The target is a nuclear transport factor 2 family protein from a Betaproteobacteria bacterium.

Target sequence: MMDTAAFIAAAESLSHQDLDRLLEFYADDCEFTDPFQTVRGKTAIRQVYSEMFTHLHGPRFRDLRLMGAATPGSSEVVIGWTFEFAIRPGKPPQQLRGCSRLCLNTLGKIQDHTDYWDGSRLMQAFPVVGPVIAWLRRKIAHPSSR

Starting binder sequence: SSQMNAQLRLVALKLLQMIKKLWEEGDPDYKQGVRFFVAMYRQAGPEEREILEDALEEILGDEPELKNIIESN

The two are predicted to dock like this:
């Protein structure tokens, strides 16, 4: 089974210069899903984390904790977290609370990773956000030819 | 709130990144992305508009023609 404490430590220490320590927890053909995309394979997942560091200032995961363990007959782990970043250098951090559902294969590697965050207040305030996310998923998953 | 602000910024960044990508590729579907961003901006209050404006400058600060198209809507 996956060492959950080691996974949490790797996620807390994640940096743009060292993505591989966290990625060692993933199967080579892992599927990753967040509100914007579903991707497959370590190379694609590396890109997801790399873009986080490219487009956000000071991104980090904090307060990671095990919220649920696999039930008998399944290998499923839920990790709660707070994602923190600043809009600009010198500004107070913004915080996004969420969780990751991790399904493990028989080797204890992450085979399926799904990130969840509570979007209900956002969608109430901005009804267009649902359609935006759907459009993004189509464009990301099915890039246009020239 | 801080949580909604974080969510709004993340959505805005992804949307603007896709608009820019499609624009650079000459794909006219960037116009649908522009309509989405304008709709988000029109729904936004002052604090949220500032977040959207910051994201716009961050992603499209180097594409003044596209930035002007968005800002003129």
């Amino acid at each position: 089974m996956m060492d959950t404490a080691a996974f949490i430590a790797a996620a807390e220490s994640l940096s743009h210069q060292d993505l591989d320590r966290l990625l060692e927890f993933y199967a080579d053909d892992c599927e990753f899903t967040d509100p914007f995309q579903t991707v497959r394979g370590k190379t694609a997942i590396r890109q997801v984390y790399s873009e986080m560091f490219t487009h956000l200032h000071g991104p980090r995961f904090r307060d990671l904790r095990l919220m649920g363990a696999a039930t008998p007959g399944s290998s499923e782990v839920v990790i709660g977290w707070t994602f923190e970043f600043a809009i600009r250098p010198g500004k107070p951090p913004q915080q996004l609370r969420g969780c990751s559902r991790l399904c493990l294969n028989t080797l204890g590697k992450i085979q399926d990773h799904t990130d969840y965050w509570d979007g209900s207040r956002l969608m109430q305030a901005f009804p267009v956000v649902g359609p935006v996310i759907a459009w993004l998923r189509r464009k990301i998953a099915h890039p246009s030819s020239r | 709130s801080s949580q909604m602000n974080a969510q709004l910024r993340l959505v805005a960044l992804k949307l603007l990144q896709m608009i820019k990508k499609l624009w650079e590729e000459g794909d006219p579907d960037y116009k649908q992305g522009v309509r989405f961003f304008v709709a988000m901006y029109r729904q936004a209050g002052p604090e949220e508009r500032e977040i959207l404006e910051d994201a716009l400058e961050e992603i499209l600060g180097d594409e003044p023609e596209l930035k002007n198209i968005i800002e003129s809507n």

Every structure and outcome here comes from computation, and none from measurement.

## Trial 1: L22Y

We begin in the binder's first helix, where L22 rests against the target's W135. The mutation L22Y puts a phenol ring in its place.

The calculation strongly disfavors it, and the starting design remains the parent. No reliable complex emerges, so we can only infer that tyrosine is too large or too rigid for the space beside the tryptophan.

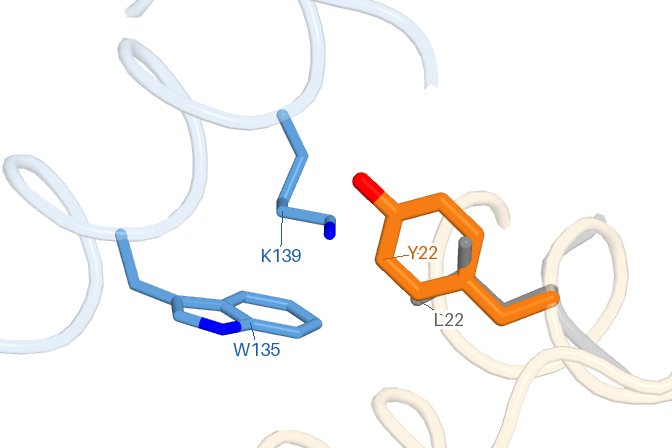
L22Y is overlaid on the parent's pose near target W135 and K139, with the old side chain gray, the new one orange and target residues blue. Here and below, any dashes link polar atoms that lie close in one sampled model; the text follows the consensus of the predictions, so the two can differ.

## Trial 2: S2F

At the start of that helix, the binder's S2 hydrogen-bonds to the backbone of target Q95, in a strand. We try S2F.

Predicted affinity decreases sharply, and the mutation is dropped. The binder's placement becomes uncertain. Phenylalanine lacks serine's hydroxyl, and its ring may crowd the end of the helix against the target.

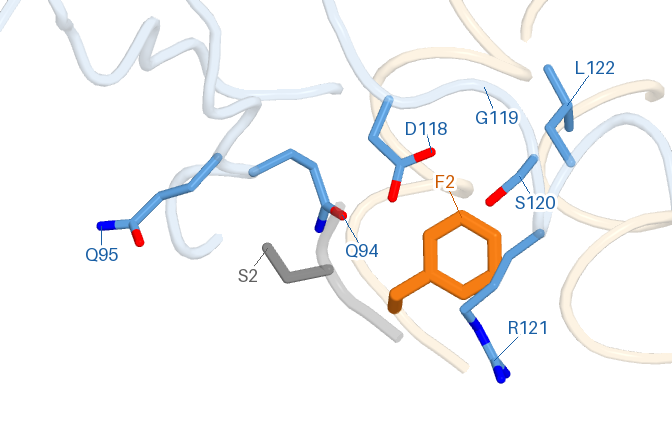
S2F is placed on the parent's pose, near target Q94, Q95 and D118 through L122.

## Trial 3: V11M

Midway along helix 1, the binder's V11 touches only the target's F36. V11M exchanges a short, branched side chain for a long, flexible one.

This variant is predicted to bind more tightly and becomes the parent. Methionine keeps target F36 and also reaches L122, V129 and V132, probably filling hydrophobic space that valine leaves empty. Elsewhere, binder L10 meets target F85, and binder K14 and E58 gain hydrogen bonds to target Q37 and H55, respectively.

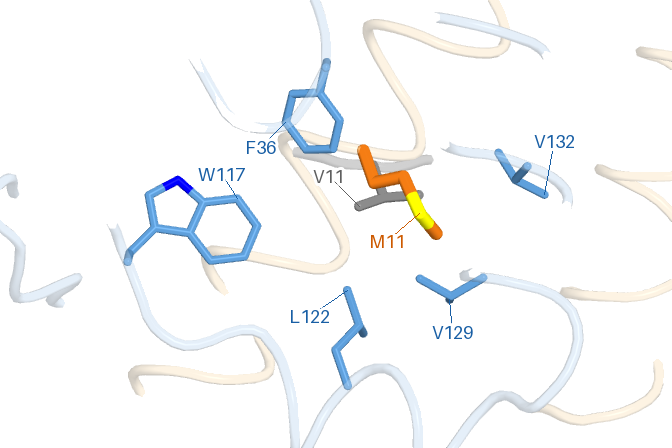
V11M is shown among target F36, W117, L122, V129 and V132.

## Trial 4: E48R+D54N

Now to the binder's third helix, where E48 leans on target F126 and D54 forms a salt bridge with target R88. E48R+D54N reverses one charge and neutralizes the other.

The result is a large predicted loss, so we keep the parent. With no trustworthy pose, we cannot separate the mutations. Asparagine cannot make the salt bridge, and arginine may sit poorly by F126, but neither explanation is established.

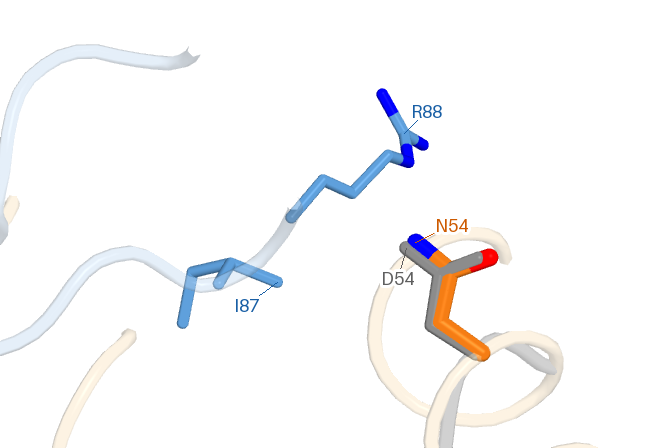
D54N is superimposed on the parent's pose beside target I87 and R88.

## Trial 5: M18V+F36R

The binder's M18, in helix 1, lies across target W135, L136, K139 and I140. Its own F36, in helix 2, contacts target V128, P131, V132 and W135. We make M18V+F36R.

The pair is predicted to impair binding severely and is discarded. The calculation finds no convincing arrangement. Valine shortens the reach toward a largely nonpolar helical surface, while arginine brings a charge to it, and either could be responsible.

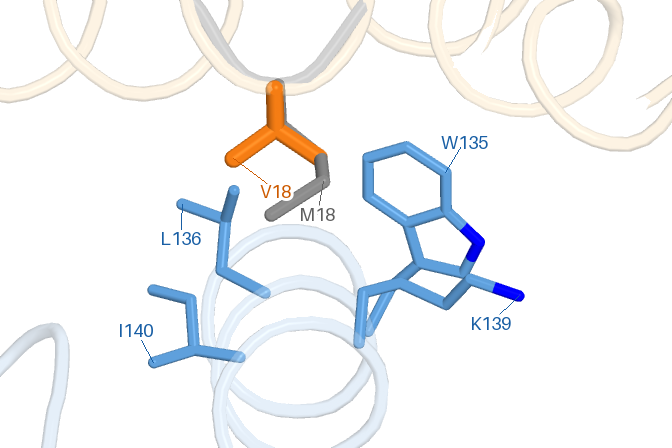
M18V appears on the parent's pose with target W135, L136, K139 and I140.

## Trial 6: L8F+M11A

Back in helix 1, binder L8 contacts target L122 and F126, and M11 nestles among target F36, L122, V129 and V132. L8F+M11A enlarges one side chain and shrinks the other.

Predicted affinity falls steeply, the pose is unresolved, and the parent stays. Alanine presumably vacates the space methionine fills, which fits trial 3, although the new ring at position 8 could also clash.

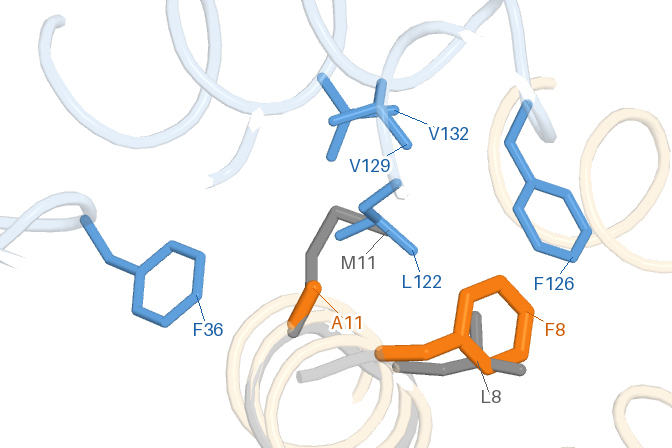
L8F and M11A are laid onto the parent's pose with target F36, L122, F126, V129 and V132.

## Trial 7: L15N+Q17A

Further along that helix, binder L15 sits against target V132 and W135, and Q17 hydrogen-bonds to target H55. The mutations are L15N+Q17A.

This variant is predicted to bind far more weakly and is set aside. Asparagine retains V132 but loses W135, and alanine makes no lasting contact. Binder M11, M18 and D29 also lose their packing against target L122, I140 and W135, respectively. The interface seems to loosen broadly, through either mutation or both.

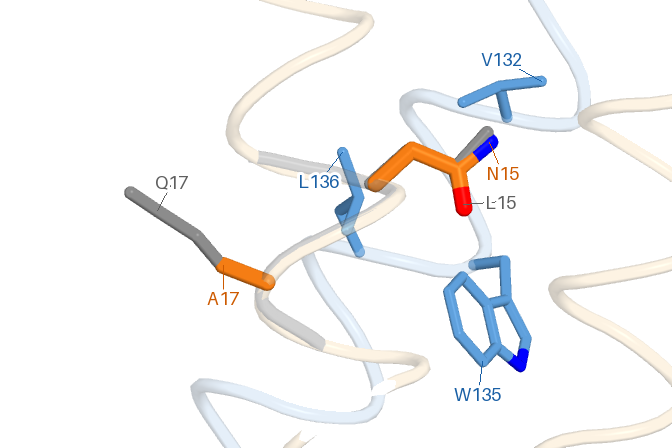
L15N and Q17A are shown with target V132, W135 and L136, the parent laid onto the variant's pose.

## Trial 8: L15S

Here L15S alone replaces the binder leucine that touches target V132 and W135.

It is heavily disfavored by the calculation, with no dependable pose, and we leave it behind. Both polar replacements at this position accompany large predicted losses. The likely lesson is that this patch needs a substantial hydrophobic side chain to cover it.

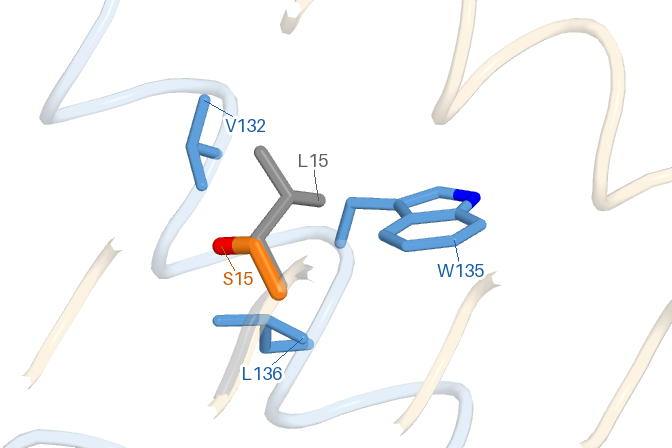
L15S is mapped onto the parent's pose near target V132, W135 and L136.

## Trial 9: A6E

The binder's A6, early in helix 1, sets its methyl group against target F85. We try A6E.

We get a large predicted loss, and the parent is unchanged. Yet glutamate touches target F85, Q94, Q95 and L96, and hydrogen-bonds to the backbones of F85 and L96, while binder S2 loses its bond to Q95. More contact need not help: burying a carboxylate against these strands may cost more in lost hydration than the new bonds repay.

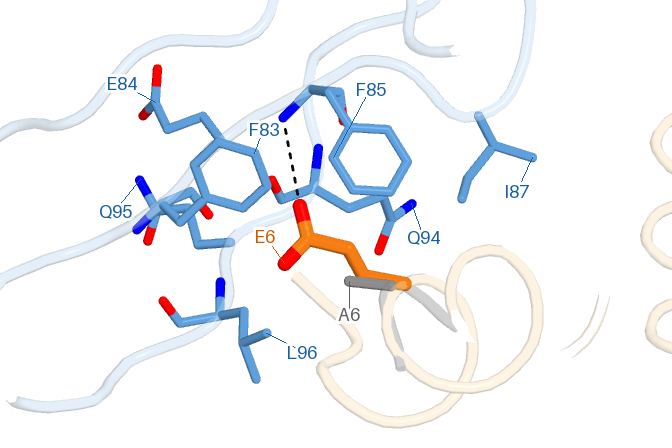
A6E is shown with target F83, E84, F85, I87, Q94, Q95 and L96.

## Trial 10: K14L+I59F

Binder K14, in helix 1, touches target F36 and L136, hydrogen-bonds to Q37 and forms a salt bridge with E51. Binder I59, in helix 3, contacts target H55. We make K14L+I59F.

Predicted affinity drops substantially, and neither mutation is kept. No clear binding mode remains. Leucine offers nothing to lysine's polar partners, and phenylalanine may crowd H55, but this trial cannot apportion the blame.

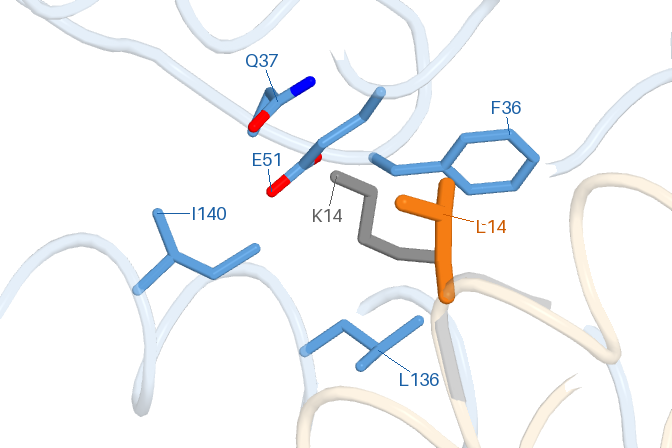
K14L is overlaid on the parent's pose among target F36, Q37, E51, L136 and I140.

## Trial 11: R9Y+E65K

In helix 1, binder R9 lies against target F85 and I87 and hydrogen-bonds to the backbone of H55. Binder E65, in helix 4, has no persistent target contact. The mutations are R9Y+E65K.

Together they are predicted to improve binding, and both enter the new parent. Tyrosine gives up the hydrogen bond but adds target L56 to F85 and I87, while K65 stays clear of the target. An aromatic ring plausibly suits this hydrophobic cluster, though E65K could contribute indirectly.

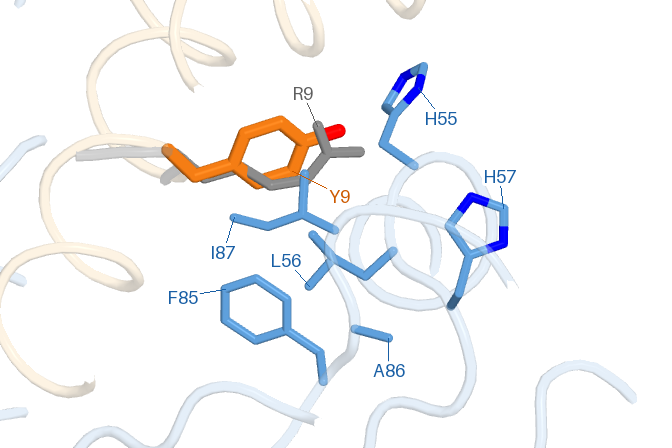
R9Y is shown with target H55, L56, H57, F85, A86 and I87.

## Trial 12: S2E+D54W

Binder S2 now hydrogen-bonds to target Q94 and the backbone of Q95. Binder D54 touches target I87 and R88, pairing with the arginine's charge. We try S2E+D54W.

Predicted affinity is essentially unchanged, so the parent stands. Glutamate only grazes Q94 and Q95, and tryptophan covers I87 and R88 without a salt bridge. Binder Q3 and N5 lose hydrogen bonds to target Q95 and Q94, while Q3 gains contact with R97. These polar bonds appear dispensable, unless the tryptophan's packing is compensating.

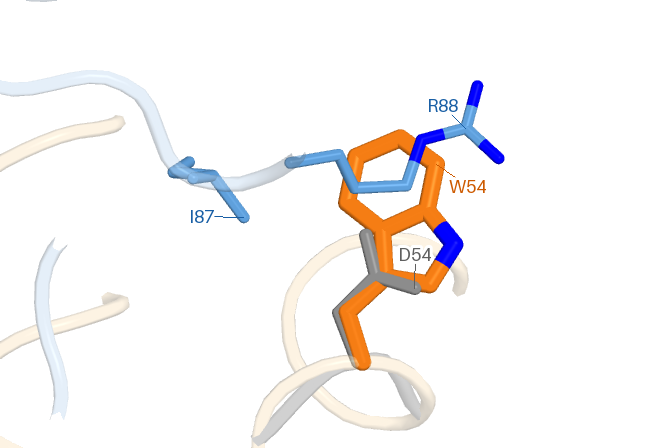
D54W is shown beside target I87 and R88.

## Trial 13: N5H

Early in helix 1, binder N5 touches and hydrogen-bonds to target Q94. The mutation is N5H.

The calculation is indifferent, and we retain asparagine. Histidine just brushes Q94. Binder Q3 trades its backbone bond to target Q95 for contact with R97, and binder M4 shifts from target A125 to R121. This end of the helix seems able to rearrange at little cost.

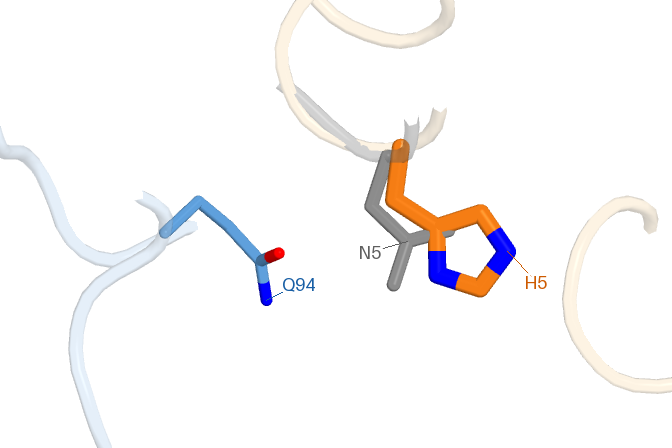
N5H is shown next to target Q94.

## Trial 14: F36L+Q43E

In helix 2, the binder's F36 covers target V128, P131, V132 and W135. Binder Q43 rests on target F126, P127 and V128, hydrogen-bonding to the V128 backbone. We make F36L+Q43E.

There is no clear predicted gain or loss, and the parent continues. Leucine loses only V128, and glutamate preserves glutamine's contacts. Binder L22 and M40 pick up target K139 and F126, respectively. Leucine probably suffices because it stays hydrophobic, unlike the arginine of trial 5.

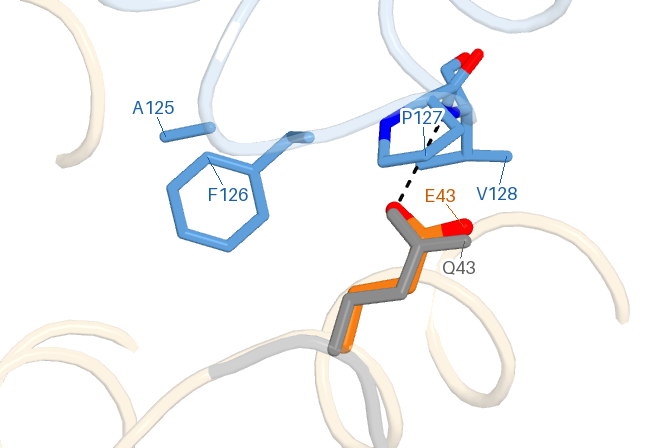
Q43E is shown with target A125, F126, P127 and V128.

## Trial 15: Q3E+E48Q

Binder Q3, in helix 1, touches target L96 and hydrogen-bonds to the backbones of Q95 and R97. Binder E48, in helix 3, meets target F126. Q3E+E48Q swaps their side chains.

The variant is predicted to bind about as well as the parent and is not adopted. E3 gains a salt bridge with R97 but loses the Q95 bond, and Q48 keeps F126. Binder N5 and M18 let go of target Q94 and I140, respectively, so gains and losses may cancel.

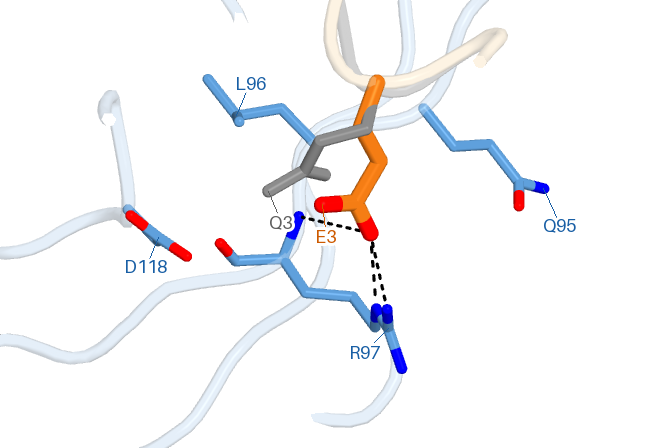
Q3E is shown with target Q95, L96, R97 and D118.

## Trial 16: Q7L+M40H

Binder Q7, in helix 1, fits against target L96 and W117 and hydrogen-bonds to the backbone of D118. Binder M40, in helix 2, touches target V128. We try Q7L+M40H.

The pair is strongly disfavored by the calculation and goes no further. Without a credible pose, the cause remains open. Leucine could leave the D118 backbone without a partner, and histidine is a more polar neighbor for V128.

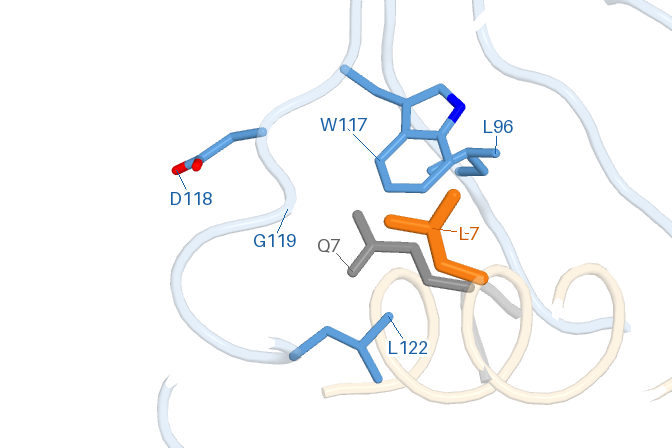
Q7L is placed on the parent's pose near target L96, W117, D118, G119 and L122.

## Trial 17: K14N

We return to binder K14, which touches target F36, hydrogen-bonds to Q37 and pairs with E51. This time the mutation is K14N.

Predicted affinity holds about level, and lysine stays. Asparagine keeps only the F36 contact, while binder Q17 gains a hydrogen bond to E51, perhaps compensating. Losing the salt bridge is therefore unlikely, by itself, to explain trial 10.

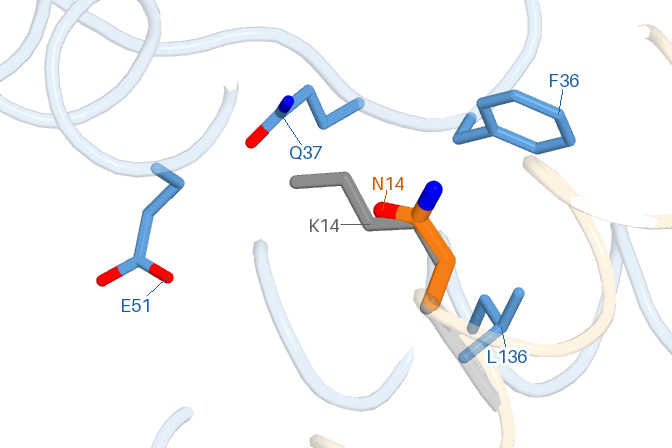
K14N is shown among target F36, Q37, E51 and L136.

## The resulting design

The best design is the parent from trial 11, carrying R9Y+V11M+E65K. It is predicted to bind much more tightly than the starting design, with a confidently modelled interface.

Final binder sequence: SSQMNAQLYLMALKLLQMIKKLWEEGDPDYKQGVRFFVAMYRQAGPEEREILEDALEEILGDEPKLKNIIESN

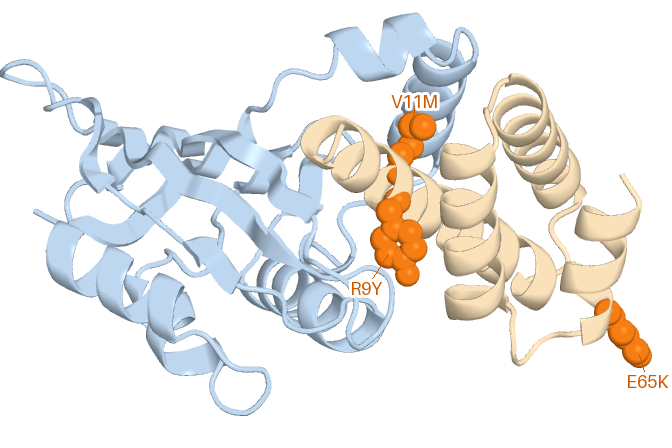
The final complex shows the target in pale blue, the binder in pale orange and the side chains that differ from the start as orange spheres.

## What this target wants

The predictions favor hydrophobic side chains of well-matched size along the binder's first helix. The clearest cases are methionine at 11, reaching target F36, L122, V129 and V132, and leucine at 15, covering target V132 and W135. Tyrosine at 9, against target L56, F85 and I87, is supported only in combination with E65K. Paired mutations also suggest, less firmly, keeping binder L8, M18, M40, a hydrophobic residue at 36, and Q7 with its bond to the target backbone.

The calculations argue against aromatic bulk at binder positions 2 and 22, glutamate in place of the small A6, and small polar residues at 15. Polar contacts from binder positions 3, 5, 14 and 54 look more negotiable, and salt bridges come and go with little predicted effect in several variants. What the predictions reward most is filling the target's nonpolar space without crowding it or burying a charge.